Designing an antibody against an Actinopolymorpha dioxygenase family protein

The target is a 2,4'-dihydroxyacetophenone dioxygenase family protein from Actinopolymorpha: MTERQRQPANSADSADIVFGKVTESEGVLQEIAIAAMPDDDRIWVEQEKDVWFRPLMFNTVVGQWCNLLRVTRSGVVSRHRHPAAVYGYVIKGKWHYYEHPWVAEAGHFVYEPPGEIHTLTVPEDCSEMVTFFNITGAMIYLDADGRQIGYEDVWTKIELCRAHYAKVGLGADFVEQFIR

The starting antibody Fv, numbered sequentially along each chain: VH: EVQLVESGPALVKPTQTLTLTCSFSGFSLSASRTSISWIRQPPGKALEWLALIDLNQDSGYITYSSSLKTRLTISKDTSKSQVVLTMTNMDPVDTATYYCARDRFIEEVYAWAFDLWGRGTLVTVSS VL: QPVLTQPPSASGTPGQRVTISCSGSSSNIGFDSVSWYQQVPGTAPKLLIYGNNQRPSGVPDRFSGSKSATSASLAISGLQSEDEADYYCAARDISSSIPSVFGGGTKLTVL

Co-folded model of the target and the binder:
């Protein structure tokens, strides 16, 4: 049984120092270290036709989630507003936002400031994109006129996972391993 | 007070490298999303988009026409308010008027448009 | 070939209404707003219409734009001799990562 050592025995009282010792805090949550690209395709949760997410972590204390987004079609995926910052890293393929002149490609890091509206689009010469996203707060989905037509947060994403994992035979509680 | 001015040589020999400068002024980069494009027009022919560079990010995102990208380099120096286009291995078919144009996101209609054009500079490629 | 298709020429007499078409696809005109540019011979293009149907300051109200599905139209009513110019439509094409595509241009002749 491997135990964490609070202090090596070699220097318990070797120094007449005033400084306190650094120890692990009680209540530290369990870390997550997993292969982002899953071995089991059932782990991918369908958002809509040809659009999937793979959960990595749901932080219910902060209202934050991390996932991979996988799109296997070209065209417009969604128009949405981010009330809080989003961080992205492109793993495969490419995509762009109508509202910006740049294209995000594999190996690119993207910072999306709070409050922006984005129309996420996959170009026709791209058959598949996969992007890591760290999202805080919410995704507010919009129609072409800017009216809200949908809403996502960490809790709605958890419920999507529960429903999907029950349906595909992994069990509704399969999502619990990603929740912090 | 808002303007774009192209500068560069009027005559270039085949195989030489063309360098064009677009000097811009009067822009508030923090107010709207803005990029500078280079667009050319051979005599009597249609407009052809060449390249763009984003002005709103320090690193600047760059996009090139796919058919010409191996010959084009675009850069900016915001301290001099300039955008520079370089085109290698010039050929007589590259004879054209070269424009720089501002592509701006117009929030009121949620759309992009080239709302400001330079006067253009004619570049003739001839031996 | 240009991604957006325009007739290569159009003509009219003073006072007439002339329309110039611009045909595209769902990834450009079908998604994005159309802009139009007027180029008087020997001059730079200038913005004539943006956001499908909006005129910048200084553009007469006899110029109008419209869009339906994957096509756009520029209309010029009360045609005048100074309207003799080349007209270009433009839109973004979200399918190709190209930030702007132009039509092939229409040469308008005022008879």

All structures and binding outcomes here are computed predictions, and none has been checked by experiment.

Problem: Would a variant with R to Y at heavy-chain position 33, A to T at heavy-chain position 111 and S to G at light-chain position 97 be preferred over the starting design, our first baseline?

Solution: No, the baseline is predicted to bind better and stays. Heavy-chain R33, in CDR-H1, hydrogen-bonds to the backbone of target E99, while heavy-chain A111 and light-chain S97 only graze the target. The variant cannot be placed reliably. Losing the arginine's bond is a plausible cause, but the swaps cannot be judged separately.

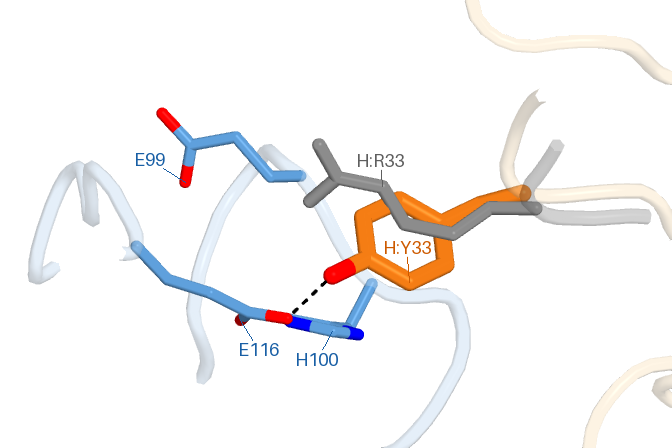
R to Y at heavy-chain position 33 beside target E99, H100 and E116, with the old side chain gray, the new one orange and target residues blue. Each close-up shows one of several predicted models, with close polar atoms joined by dashes; the description keeps to bonds found in a majority of the models.

Problem: Is F to Y at heavy-chain position 105 tolerated without loss of predicted affinity?

Solution: No, predicted affinity falls, so phenylalanine stays. This CDR-H3 residue lightly brushes target Y98 and E99. Tyrosine adds only a hydroxyl, which may be costly to shield from water, but without a dependable model of the complex that is a guess.

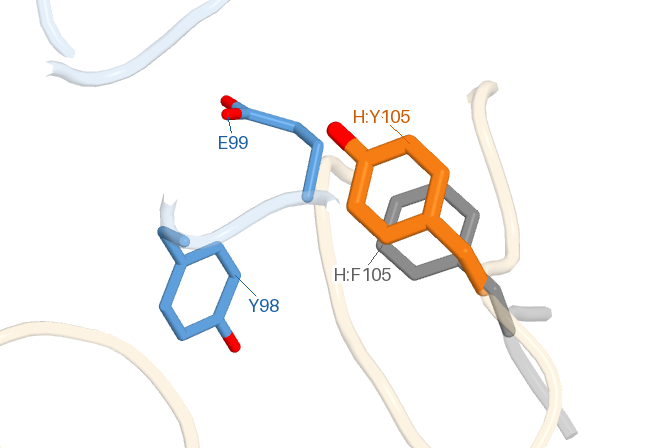
F to Y at heavy-chain position 105, with target Y98 and E99.

Problem: Would the antibody bind better or worse after A to Y at heavy-chain position 111?

Solution: Worse, by prediction, and the swap is dropped. The alanine, also in CDR-H3, just reaches target Y98. There may be no room for a large ring here, although the variant's placement is too uncertain to show a clash.

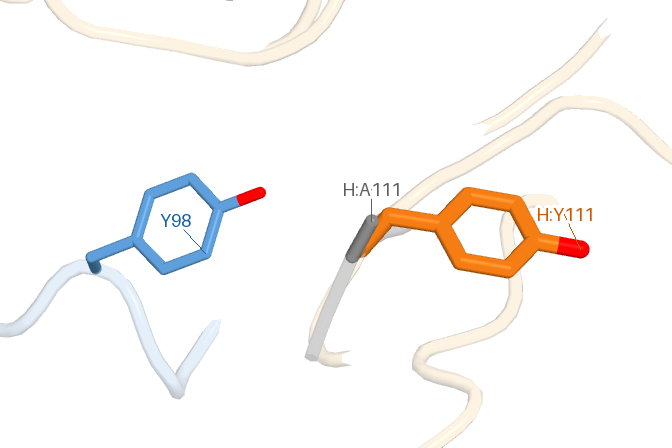
A to Y at heavy-chain position 111, with target Y98.

Problem: Would a variant with Y to E at heavy-chain position 110, F to S at light-chain position 31 and D to L at light-chain position 32 be preferred for engaging the target?

Solution: No, the baseline is expected to bind better and is kept. Heavy-chain Y110 lies against target R79, Y98 and E99, hydrogen-bonding to the last. In CDR-L1, light-chain F31 covers target V76, Y98 and T119, and light-chain D32 hydrogen-bonds to target Y98. No trustworthy arrangement emerges for the variant. Removing the rings, removing a polar partner or placing an acid near target E99 could each hurt.

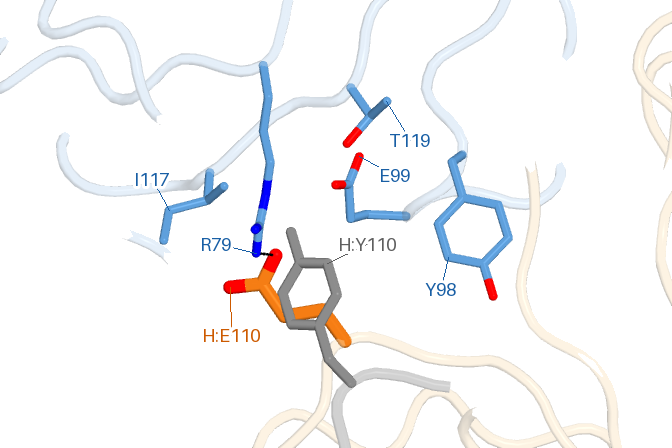
Y to E at heavy-chain position 110, with target R79, Y98 and E99.

Problem: Is Y to H at heavy-chain position 110 tolerated without loss of modeled affinity?

Solution: Yes, and modeled affinity even improves, making this the baseline. Histidine still rests on target Y98 and E99 and keeps the hydrogen bond to E99, while trading target R79 for I117. A smaller ring that can still donate a hydrogen bond may fit better beside the acid. Elsewhere, heavy-chain R33 gains a hydrogen bond to target H100 and heavy-chain F105 settles against target E99, though heavy-chain Y61 loses its bond to the target V103 backbone.

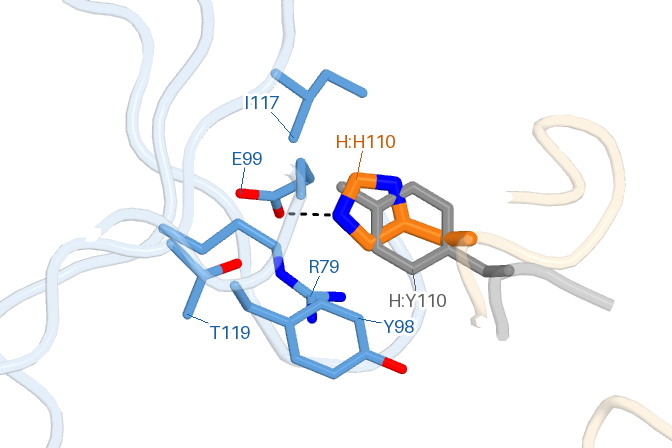
Y to H at heavy-chain position 110, with target R79, Y98, E99 and I117.

Problem: Would binding be better or worse after R to L at light-chain position 92?

Solution: Far worse, in the prediction, so arginine stays. In the baseline this CDR-L3 residue makes only glancing contact with target Y98, and the variant has no convincing bound structure. The contacts do not explain so large a loss.

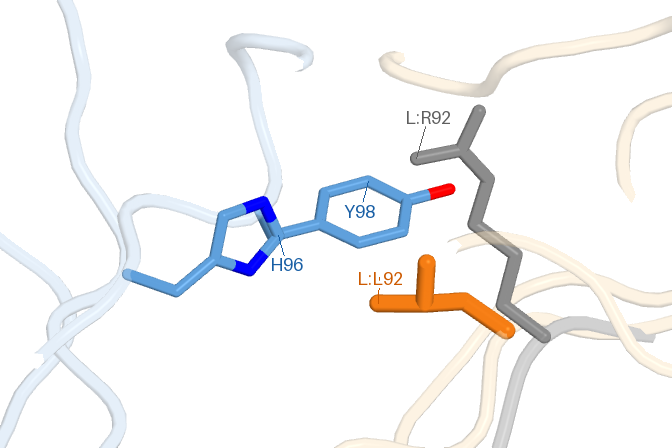
R to L at light-chain position 92, with target H96 and Y98.

Problem: Would a variant with H to Q at heavy-chain position 110, F to V at light-chain position 31 and S to R at light-chain position 95 be preferred over the baseline?

Solution: No, the baseline is predicted to bind far better and remains. The first two swaps remove rings that press on target Y98. Light-chain S95 hydrogen-bonds to target E124, partly backbone to backbone, and arginine may be too bulky there despite its complementary charge. The variant cannot be positioned with confidence, and no single swap can be blamed.

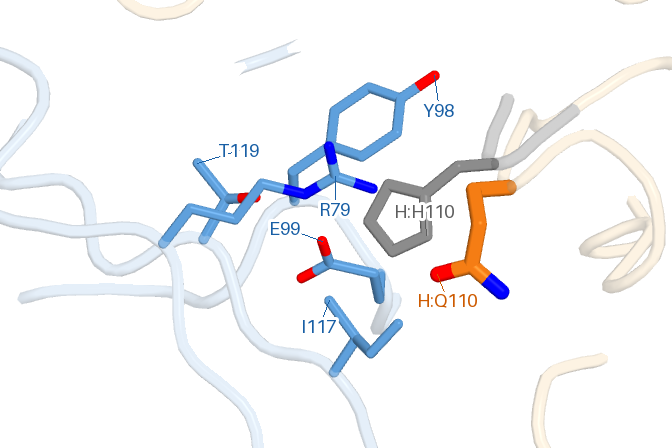
H to Q at heavy-chain position 110, with target Y98, E99 and I117.

Problem: Is F to Y at light-chain position 31 tolerated without loss of computed affinity?

Solution: Yes, and computed affinity even improves greatly, so the swap joins the baseline. The ring stays on target V76 and Y98, exchanges target T119 for T121, and gains a hydrogen bond to T121. Tyrosine probably suits this partly polar patch by adding a hydroxyl while preserving aromatic packing. Target E124 also gains a hydrogen bond from light-chain S27, plus packing and a backbone bond from light-chain I94, while light-chain S95 stops packing against it.

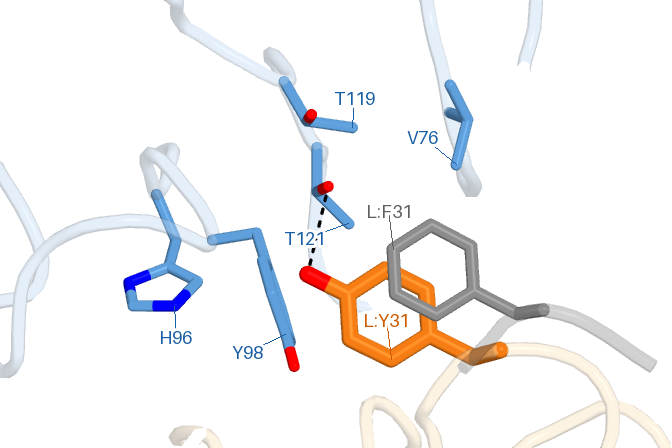
F to Y at light-chain position 31, with target V76, Y98, T119 and T121.

Problem: Would the antibody bind better or worse after T to S at heavy-chain position 34, I to M at light-chain position 94 and I to F at light-chain position 98?

Solution: Much worse, as modeled, and the baseline holds. Light-chain M94 lies on target V76, Y98 and T119, giving up the isoleucine's contacts with target T121 and E124. The hydrogen bonds from light-chain Y31 to target T121 and from light-chain S27 to target E124 disappear. Light-chain F98 keeps target H96 but exchanges V103 for Y97 and Y98, and heavy-chain S34 skims target P101. The light-chain rearrangement looks costly, but this variant alone cannot say which swap drives it.

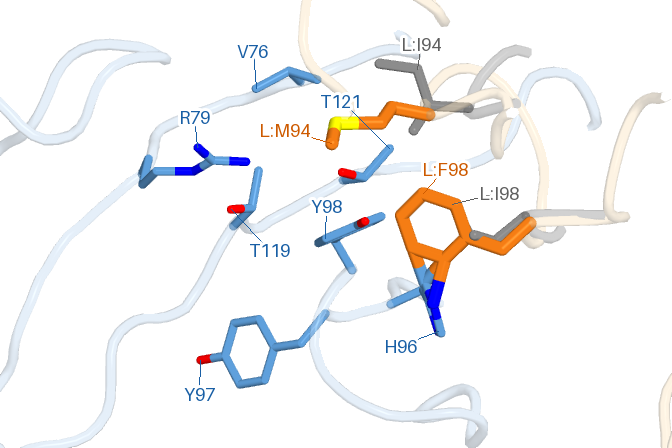
I to M at light-chain position 94 and I to F at light-chain position 98, with target V76, H96, Y98 and T121 and the old antibody laid onto the new pose.

Problem: Would a variant with only I to F at light-chain position 98 be preferred over the baseline?

Solution: No, neither is predicted to bind better, and the baseline is unchanged. Phenylalanine keeps the isoleucine's contacts with target H96 and V103 and extends to T121 and P123. The site appears to accept either hydrophobic side chain, and touching more residues is not automatically a gain.

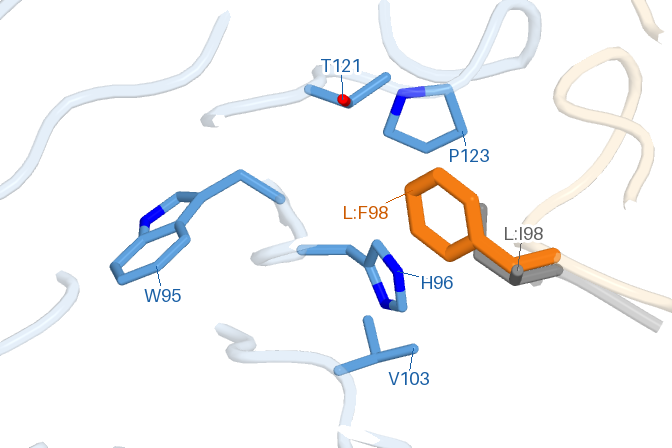
I to F at light-chain position 98, with target H96, V103, T121 and P123.

Problem: Is I to M at light-chain position 94, alone, tolerated without loss of predicted affinity?

Solution: No, predicted affinity drops sharply, so isoleucine stays. Methionine keeps target T121 and reaches V76, Y98 and T119, while its backbone bonds to target H96 instead of E124. Light-chain Y31 again loses its packing on target Y98 and its bond to T121, and light-chain S27 releases target E124. New contacts, including a backbone bond from light-chain S95 to target E124, apparently fail to compensate. The longer, unbranched side chain seems to compete with light-chain Y31 for space, which could also explain the earlier triple variant containing it.

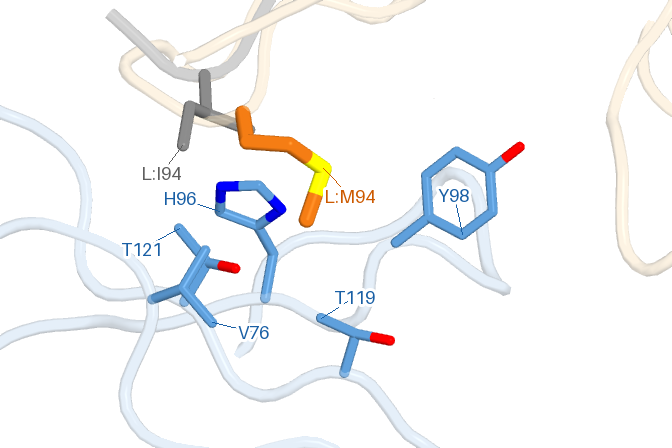
I to M at light-chain position 94, with target V76, H96, Y98, T119 and T121 and the old antibody laid onto the new pose.

Problem: Would binding be better or worse after L to I at heavy-chain position 52, Y to Q at heavy-chain position 61 and S to T at light-chain position 27?

Solution: Far worse, by prediction, and none is kept. In CDR-H2, heavy-chain Y61 spans target P101, W102 and V103, whereas glutamine meets only W102. Heavy-chain position 52 loses its faint touch on target P101. Light-chain T27 lacks the serine's hydrogen bond to target E124, light-chain I94 stops packing there, and light-chain S97 loses its bond to target K94. Both chains give up contacts, so the cost may be shared.

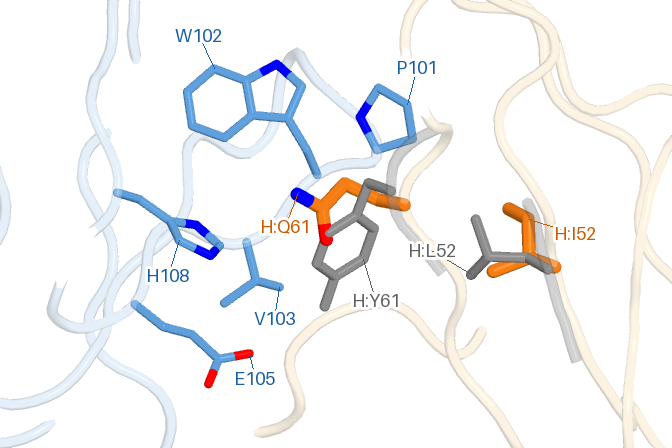
Y to Q at heavy-chain position 61 and L to I at heavy-chain position 52, with target P101, W102 and V103.

Problem: Would a variant with S to R at heavy-chain position 32, T to S at heavy-chain position 34 and I to F at light-chain position 98 be preferred for engaging the target?

Solution: Yes, it is expected to bind better and becomes the baseline. Heavy-chain R32 and S34 lightly touch target E116 and P101, respectively, where their predecessors make no lasting contact. Light-chain F98 adds target W95, T121 and P123 to H96 and V103, and light-chain Y31 gains a hydrogen bond to target H96. Since the phenylalanine alone is neutral, the heavy-chain swaps probably contribute, perhaps through attraction between arginine and target E116, but their separate effects are unknown.

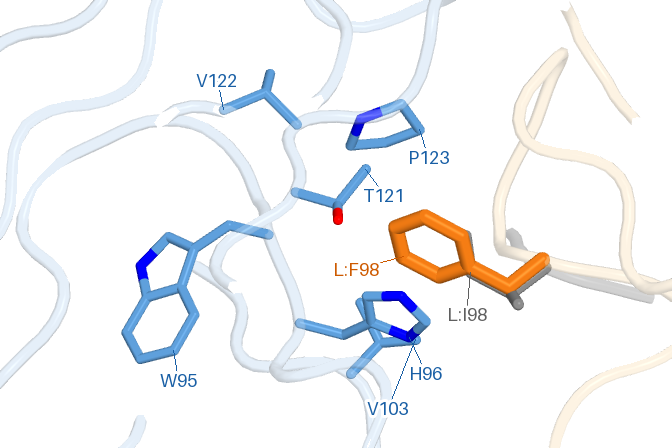
I to F at light-chain position 98, with target W95, H96, V103, T121 and P123.

Problem: Are R to Y at heavy-chain position 33, W to F at heavy-chain position 112 and F to P at light-chain position 98 tolerated together without loss of modeled affinity?

Solution: No, modeled affinity falls steeply, and the baseline stands. Heavy-chain R33 now forms a salt bridge with target E116 as well as its bond to the E99 backbone. Heavy-chain W112 lies along target Y98 through P101 and hydrogen-bonds to the Y98 backbone. The variant yields no reliable complex. Tyrosine lacks arginine's charge, phenylalanine lacks tryptophan's ring NH, and proline offers less surface than phenylalanine, so any of them could contribute.

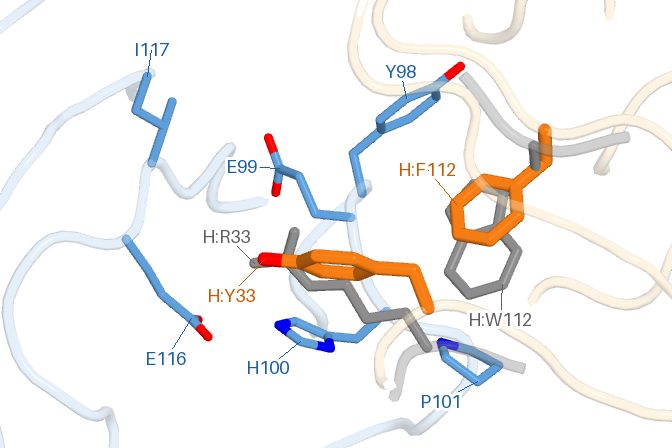
W to F at heavy-chain position 112 and R to Y at heavy-chain position 33, with target Y98, E99, H100, P101 and E116.

The best design overall is predicted to bind far better than the start. It carries S to R at position 32, T to S at position 34 and Y to H at position 110 in the heavy chain, with F to Y at position 31 and I to F at position 98 in the light chain.

Its sequence is: VH: EVQLVESGPALVKPTQTLTLTCSFSGFSLSARRSSISWIRQPPGKALEWLALIDLNQDSGYITYSSSLKTRLTISKDTSKSQVVLTMTNMDPVDTATYYCARDRFIEEVHAWAFDLWGRGTLVTVSS VL: QPVLTQPPSASGTPGQRVTISCSGSSSNIGYDSVSWYQQVPGTAPKLLIYGNNQRPSGVPDRFSGSKSATSASLAISGLQSEDEADYYCAARDISSSFPSVFGGGTKLTVL

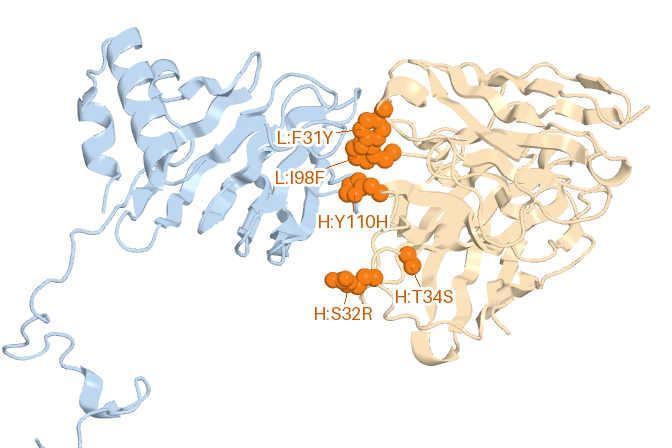
The whole final complex, with the target pale blue, the antibody pale orange and side chains that differ from the start as orange spheres.

The predictions favor a binder that surrounds target Y98 and E99 with rings able to hydrogen-bond. The clearest evidence is for histidine at heavy-chain position 110, bonding to target E99, and tyrosine at light-chain position 31, bonding to target T121. They also favor branched isoleucine at light-chain position 94, beside target T121 and E124, and arginine at light-chain position 92. Heavy-chain R33 supplies positive charge, heavy-chain Y61 and W112 broad aromatic surfaces, and light-chain S27 and D32 small polar partners, although these are changed only in combinations. Light-chain position 98 accepts isoleucine or phenylalanine.

The predictions argue against methionine at light-chain position 94, leucine at light-chain position 92, tyrosine at heavy-chain position 105 or 111, and combinations that strip rings from around target Y98. A lightly contacting position is not necessarily free to change, and a new contact may cost more than it brings if it displaces a neighbor's hydrogen bond.